Scientist: The target is a DNA starvation/stationary phase protection protein from Micromonosporaceae, with the sequence MATINSVLEPDARDVTAAALQQTLVDLIDLGLVAKQAHWTVTGPRFRSLHQQLDEVVDTARVHADTIAERCAAIGVAPNGLAATVAHLSRVPQPPSGWENDDDVVSFFTDAYARVIAGLRERVTEVGYTDPVSQDLLIAVTADLEKQYWMFQAERR

The starting design is a 72-residue minibinder: SRRRRRIIYEILVEAFREAAIRLRALQRILEKLEEDGGSDDDSDKIRKLKRFIRKAEERMRELERQIEEAEQ

Predicted structure:
Amino acid sequence: MATINSVLEPDARDVTAAALQQTLVDLIDLGLVAKQAHWTVTGPRFRSLHQQLDEVVDTARVHADTIAERCAAIGVAPNGLAATVAHLSRVPQPPSGWENDDDVVSFFTDAYARVIAGLRERVTEVGYTDPVSQDLLIAVTADLEKQYWMFQAERR
Amino acid sequence: SRRRRRIIYEILVEAFREAAIRLRALQRILEKLEEDGGSDDDSDKIRKLKRFIRKAEERMRELERQIEEAEQ
Repeated sequence: MATINSVLEPDARDVTAAALQQTLVDLIDLGLVAKQAHWTVTGPRFRSLHQQLDEVVDTARVHADTIAERCAAIGVAPNGLAATVAHLSRVPQPPSGWENDDDVVSFFTDAYARVIAGLRERVTEVGYTDPVSQDLLIAVTADLEKQYWMFQAERR
Repeated sequence: SRRRRRIIYEILVEAFREAAIRLRALQRILEKLEEDGGSDDDSDKIRKLKRFIRKAEERMRELERQIEEAEQ
């Protein structure tokens, strides 16, 4: 079986990979909950939220690919399998069914706050082990904080 | 079902093992930093690493509880 040699010392690799893995899981799930809301949102802001939520999906998917590939590049196989995401994601889960626009805005405002808080901890931690991976996590964090501001601006 | 419980259990056990690997790696990083004789510049890093270690320990206890629940 082929192995990928890591450019990092083993302890730095293990800390870095754990941070990348949790970020991957959260990004995959964020895309899933955003796509769900994209289908089920109702109310006066339907048209704008319908489009905004697909921007969330696009952002999450681009960054998930980048984070997974970085994990592989440092020699650790990433795990984005559905069962892993379902049980290890730290993203809040919305109720099933139709969602009014106020509830969608509140849900995503809270979900972004939680995901960003985890990301900022991992940015600090990975700064001690791999500044190259830290840079990628910073880029994810900046994009999500921009979208967080946009959801907060819509909150009544 | 027992099949779904077995799958959940295996995911949680693997997550626990990965968390243990991360915790040990953080501890070794901290030990190395402390052996090199911490300077004033290192005191903030030591404090933050100790906080990350405490959070890693809390995460492992959470996973352990979830594993126990999945066994029932």

How does it sit?

Colleague: All structures and effects on binding here are computed, not measured. The binder lays two helices against a mostly helical surface. Its first helix runs from the target's H87 and L88, past A18 and V15, to D11. Its second covers the target's Y128 and forms salt bridges with E121.

Scientist: The first round is L12Y. This first-helix leucine only grazes the target's L88. Is the mutation expected to increase affinity?

Colleague: Yes, an increase is expected, and L12Y is carried forward. The tyrosine lies against the target's H87 and L88 and hydrogen-bonds to the H87 backbone. Its longer reach and hydroxyl probably turn a marginal contact into an anchor.

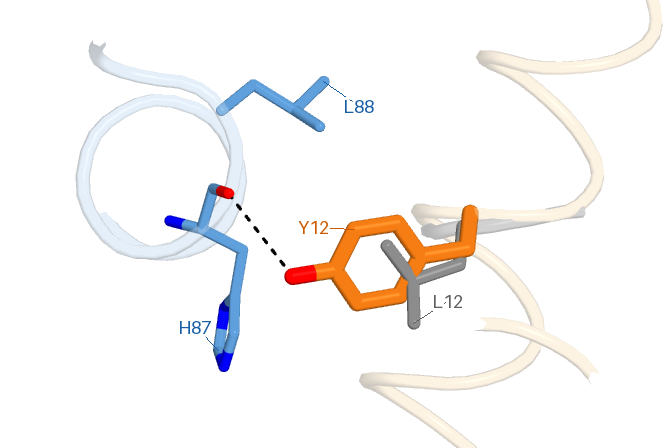
L12Y beside the target's H87 and L88, with the old side chain gray, the new one orange and target residues blue. The close-ups each come from a single predicted structure, whose polar contacts are dashed; some don't hold up in repeat predictions, and the text doesn't count them.

Scientist: Next is I21R, where the first-helix isoleucine rests against the target's D14. Would it bind better or worse than the best design so far?

Colleague: Better, by prediction, so L12Y+I21R becomes the best design so far. The arginine still touches D14, and the binder's E18 gains contact with the target's A18 and Q21. A positive side chain plausibly suits an aspartate better than a hydrophobic one, though no salt bridge appears.

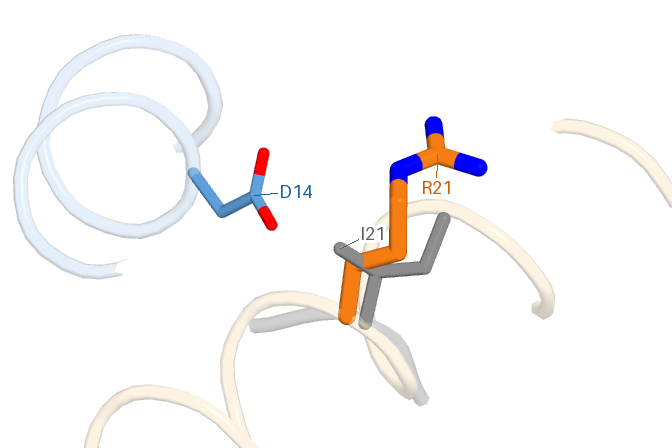
I21R beside the target's D14.

Scientist: K48, in the second helix, leans on the target's Y128. Does K48A improve binding?

Colleague: No, predicted binding is neither better nor worse, so lysine stays. Alanine still touches Y128, suggesting that the long chain and charge add little.

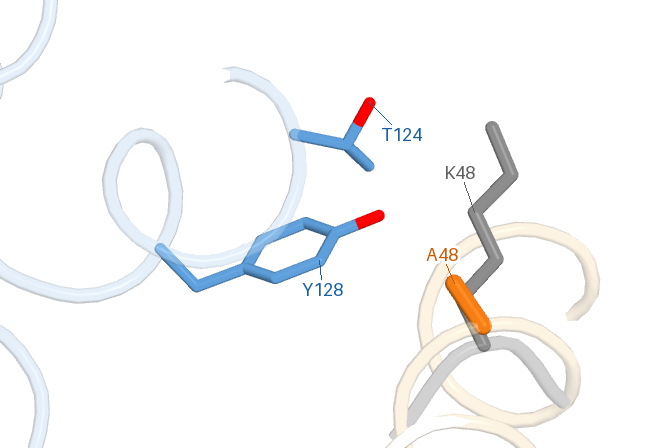
K48A with the target's T124 and Y128.

Scientist: The binder's E18 meets the target's A18 and Q21. Is complex formation favored or disfavored by E18Q?

Colleague: Neither, in the model, and it is not kept. Glutamine has nearly the same shape and reaches the same neutral residues, so the charge seems dispensable.

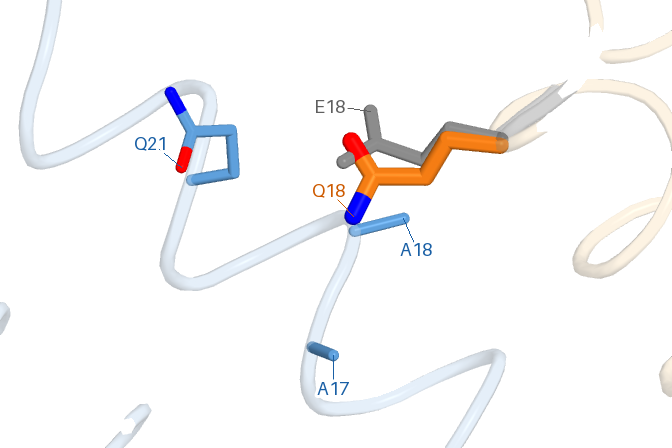
E18Q with the target's A17, A18 and Q21.

Scientist: D36, in the first helix, has no steady contact with the target. Does binding drop with D36E?

Colleague: No, it is predicted to hold steady, and aspartate stays. The longer glutamate finds no lasting partner either.

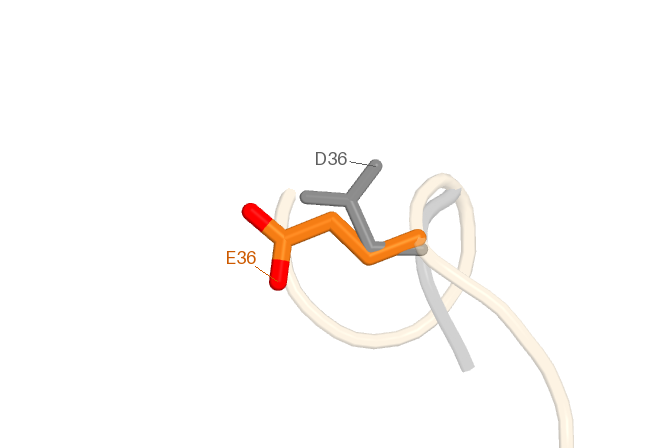
D36E, with no target residue close enough to draw.

Scientist: R17, on the same helix, also lacks a steady contact. Should we expect higher affinity from R17A?

Colleague: No change is expected, and arginine stays. Alanine makes no regular contact either, so the interface apparently has nothing to gain or lose.

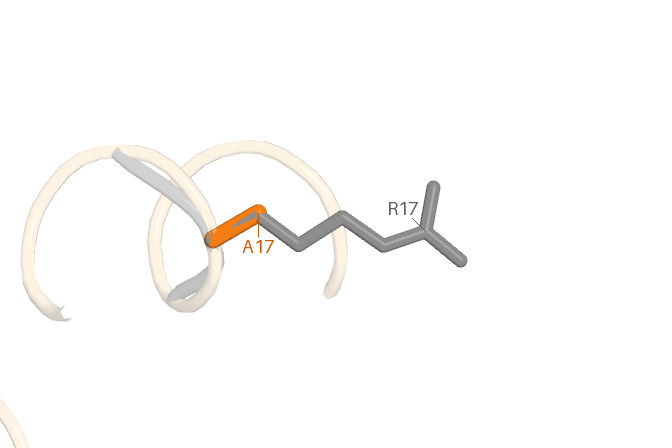
R17A, with no target residue near enough to show.

Scientist: The binder's A15 sits against the target's L88. Would A15S bind better or worse?

Colleague: About the same, by prediction, so alanine remains. Serine keeps the L88 contact and is probably small enough to fit despite its polar hydroxyl.

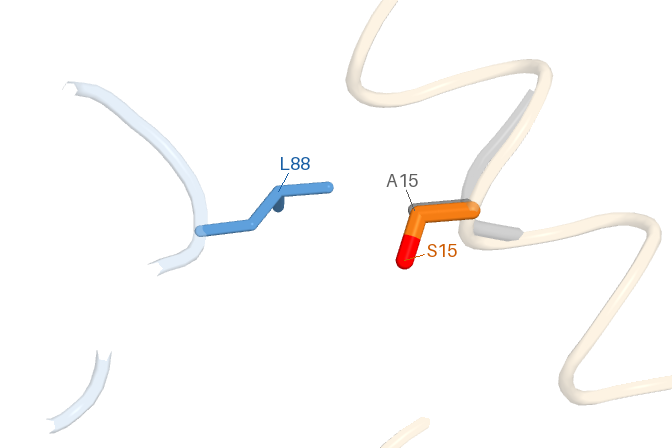
A15S beside the target's L88.

Scientist: R61, in the second helix, makes no lasting contact with the target. Is R61A an improvement?

Colleague: No, computed binding is level, and the mutation is set aside. Alanine likewise stays off the target, which probably explains it.

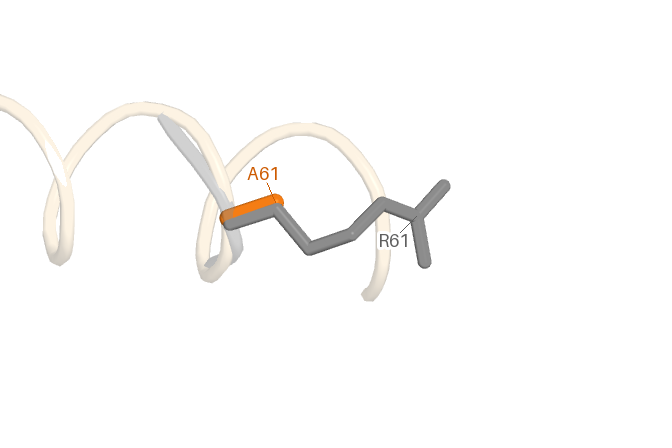
R61A, with no target residue within drawing range.

Scientist: The binder's A25, in the first helix, lies against the target's D11. Does A25V favor or disfavor the complex?

Colleague: It is predicted to disfavor it strongly, so alanine stays. Valine touches the target's V15 as well as D11. The binder's Y12 gains a hydrogen bond to H87, and its R22 settles against E125. However, the binder's E18, R22 and L26 lose contact with the target's Q21, A18 and V15, respectively. The branched side chain probably crowds a tight spot and shifts the helix.

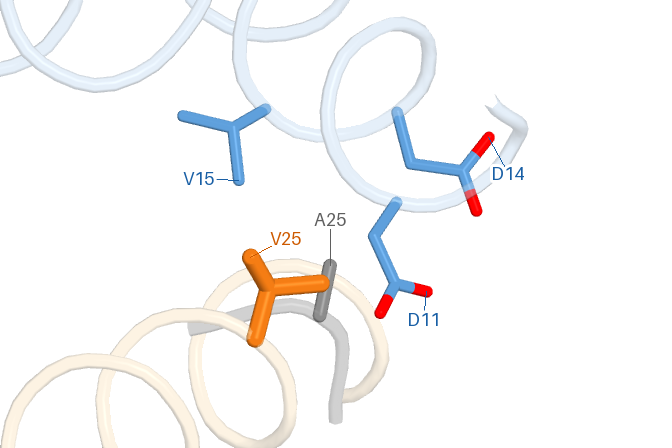
A25V with the target's D11, D14 and V15.

Scientist: R59, in the second helix, is near the target's R90, another positive charge. Does binding drop with R59F?

Colleague: No, it holds steady in the model, and arginine remains. Phenylalanine removes the like-charge pairing but only brushes R90. Any repulsion may have been weak to begin with.

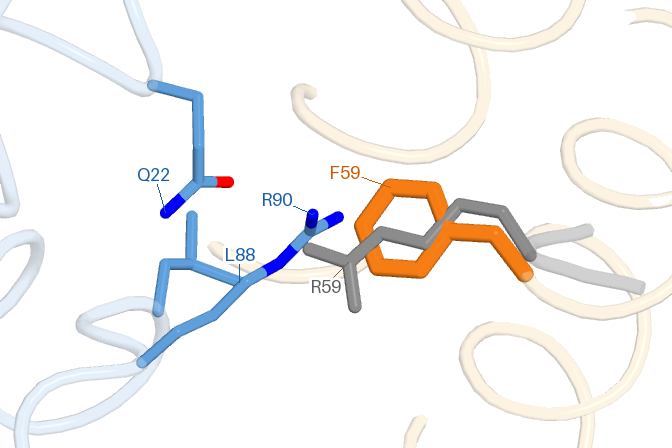
R59F with the target's Q22, L88 and R90.

Scientist: The first helix's R28 rests on the target's D11 and forms a salt bridge with it. Is R28N expected to raise affinity?

Colleague: No change is expected, so R28 stays. Asparagine keeps the contact and hydrogen-bonds to D11, which may compensate for the lost salt bridge.

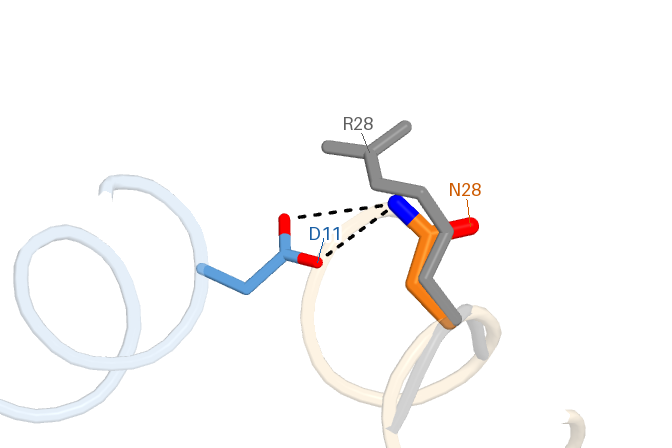
R28N beside the target's D11.

Scientist: The second helix's R51 forms a salt bridge with the target's E121. Would R51V bind better or worse?

Colleague: Neither, by prediction, and it is not adopted. Valine has no steady target contact, so that bridge seems expendable, perhaps because the binder's K55 also pairs with E121.

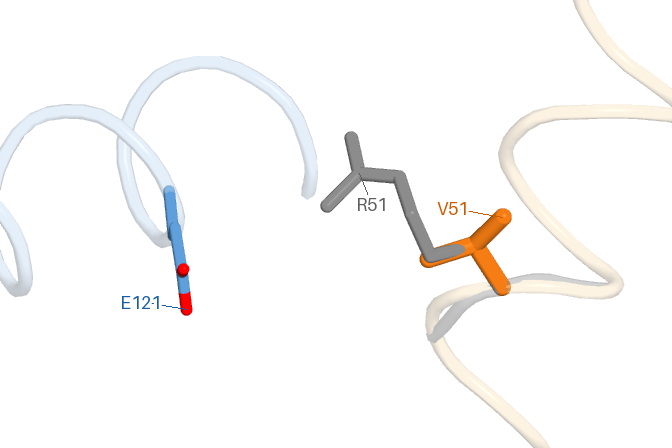
R51V with the target's E121.

Scientist: I8, early in the first helix, touches the target's H87. Does I8V improve binding?

Colleague: No, predicted binding is about equal, and isoleucine stays. Valine still reaches H87, so the extra carbon appears unnecessary.

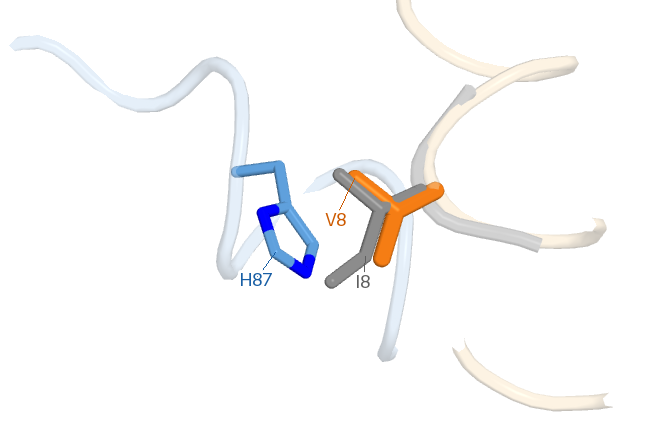
I8V beside the target's H87.

Scientist: Back to the binder's A25, against the target's D11. Is the complex favored or disfavored by A25L?

Colleague: Strongly disfavored in the prediction, so alanine is retained. Leucine contacts the target's D11 and V15. The binder's R21 gains a salt bridge with D14, its I29 reaches Y128, and its K55 settles against E121. But the binder's I11 loses the target's T84 and H87, and its E18 loses Q21. As with valine, the bulk probably forces the binder to reseat, and the new contacts do not compensate.

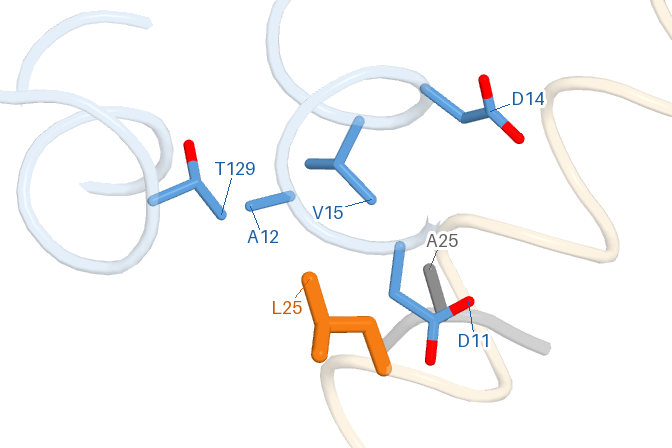
A25L with the target's D11, A12, D14, V15 and T129.

Scientist: Now R59T, again replacing the arginine near the target's R90. Does binding fall?

Colleague: No, it is predicted to stay level, and R59 remains. Threonine only skims R90. Neither a large aromatic nor a small polar residue helps, suggesting this position contributes little.

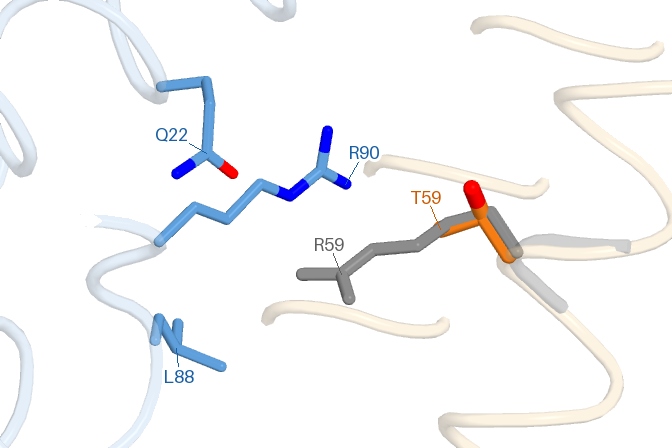
R59T with the target's Q22, L88 and R90.

Scientist: And I8M, replacing the isoleucine against the target's H87? Is higher affinity expected?

Colleague: No change is expected, so I8 stays. Methionine touches H87 just as isoleucine and valine do, so the spot seems to accept various hydrophobic shapes.

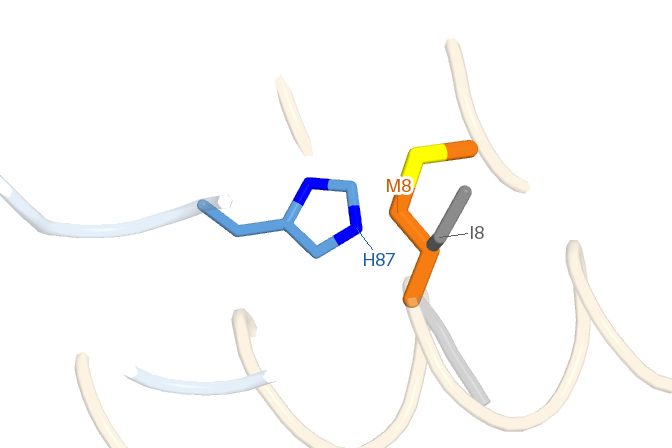
I8M beside the target's H87.

Scientist: K48H replaces the lysine leaning on the target's Y128. Would it bind better or worse?

Colleague: About the same in the model, and lysine is kept. Histidine contacts the target's T124 and Y128 and hydrogen-bonds to Y128, while the binder's L49 loses its contact with that tyrosine. These changes may cancel, or, given the alanine result, this side chain may simply matter little.

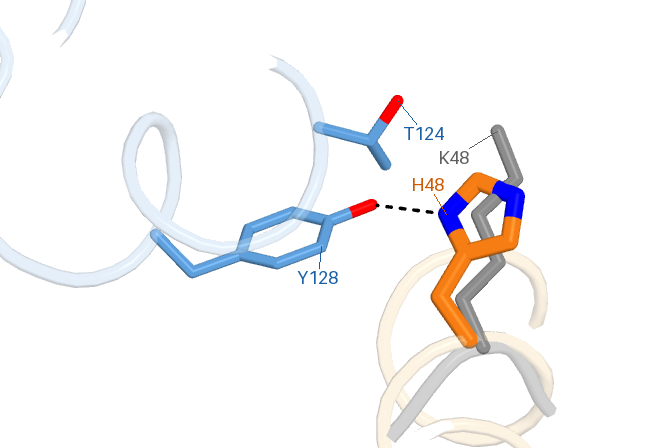
K48H with the target's T124 and Y128.

Scientist: E18W replaces the binder's glutamate beside the target's A18 and Q21. Is that an improvement?

Colleague: No, predicted binding is neither better nor worse, so glutamate stays. Tryptophan keeps both contacts and adds the target's A17 and V76, while the binder's E14 gains a hydrogen bond to the target's N79. The contacts do not explain why this brings no benefit.

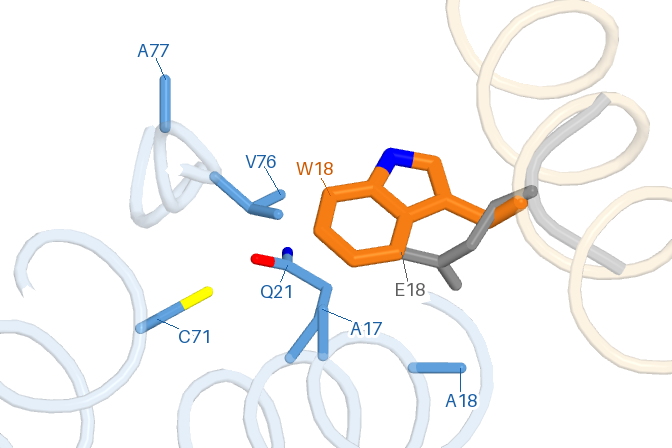
E18W with the target's A17, A18, Q21, C71, V76 and A77.

Scientist: Which design is best overall?

Colleague: L12Y+I21R, which has a confidently modelled interface and is predicted to bind better than the starting design. Its sequence is SRRRRRIIYEIYVEAFREAARRLRALQRILEKLEEDGGSDDDSDKIRKLKRFIRKAEERMRELERQIEEAEQ

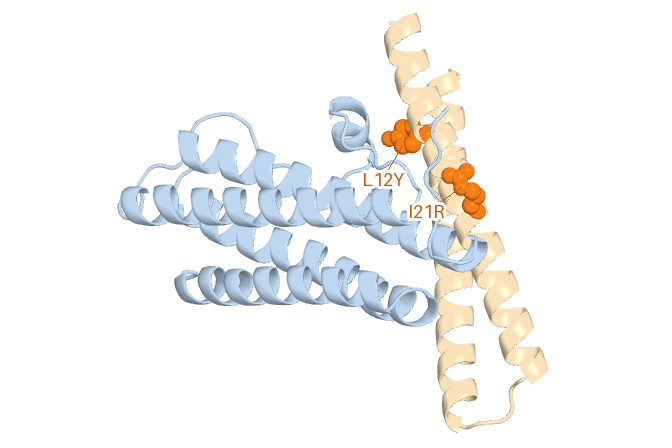
The final complex, with the target pale blue, the binder pale orange and the side chains that differ from the start as orange spheres.

Scientist: What does this target want from a binder?

Colleague: The predictions favor tyrosine over leucine at binder position 12, covering the target's H87 and L88 and hydrogen-bonding to the backbone. They favor arginine over isoleucine at 21, beside the target's D14. They also favor keeping 25 small where it faces D11: valine and leucine are both costly there, so bulk is the main thing to avoid.

The modelled interface also rests on the binder's I11 against the target's A83, T84, H87 and L88, and on its L26 and I29 against V15 and D11, respectively. The binder's R22 and K55 pair with the target's E125 and E121, while its K45, L49 and F52 gather around Y128. None of these is varied, so their individual worth is unknown.

Elsewhere the predictions allow latitude: several hydrophobic residues at binder position 8, alanine or serine at 15, and arginine or asparagine at 28. The substitutions tried at 18, 48, 51 and 59, and off the interface at 17, 36 and 61, bring no predicted gain, even when they add contacts or remove a like-charge pairing.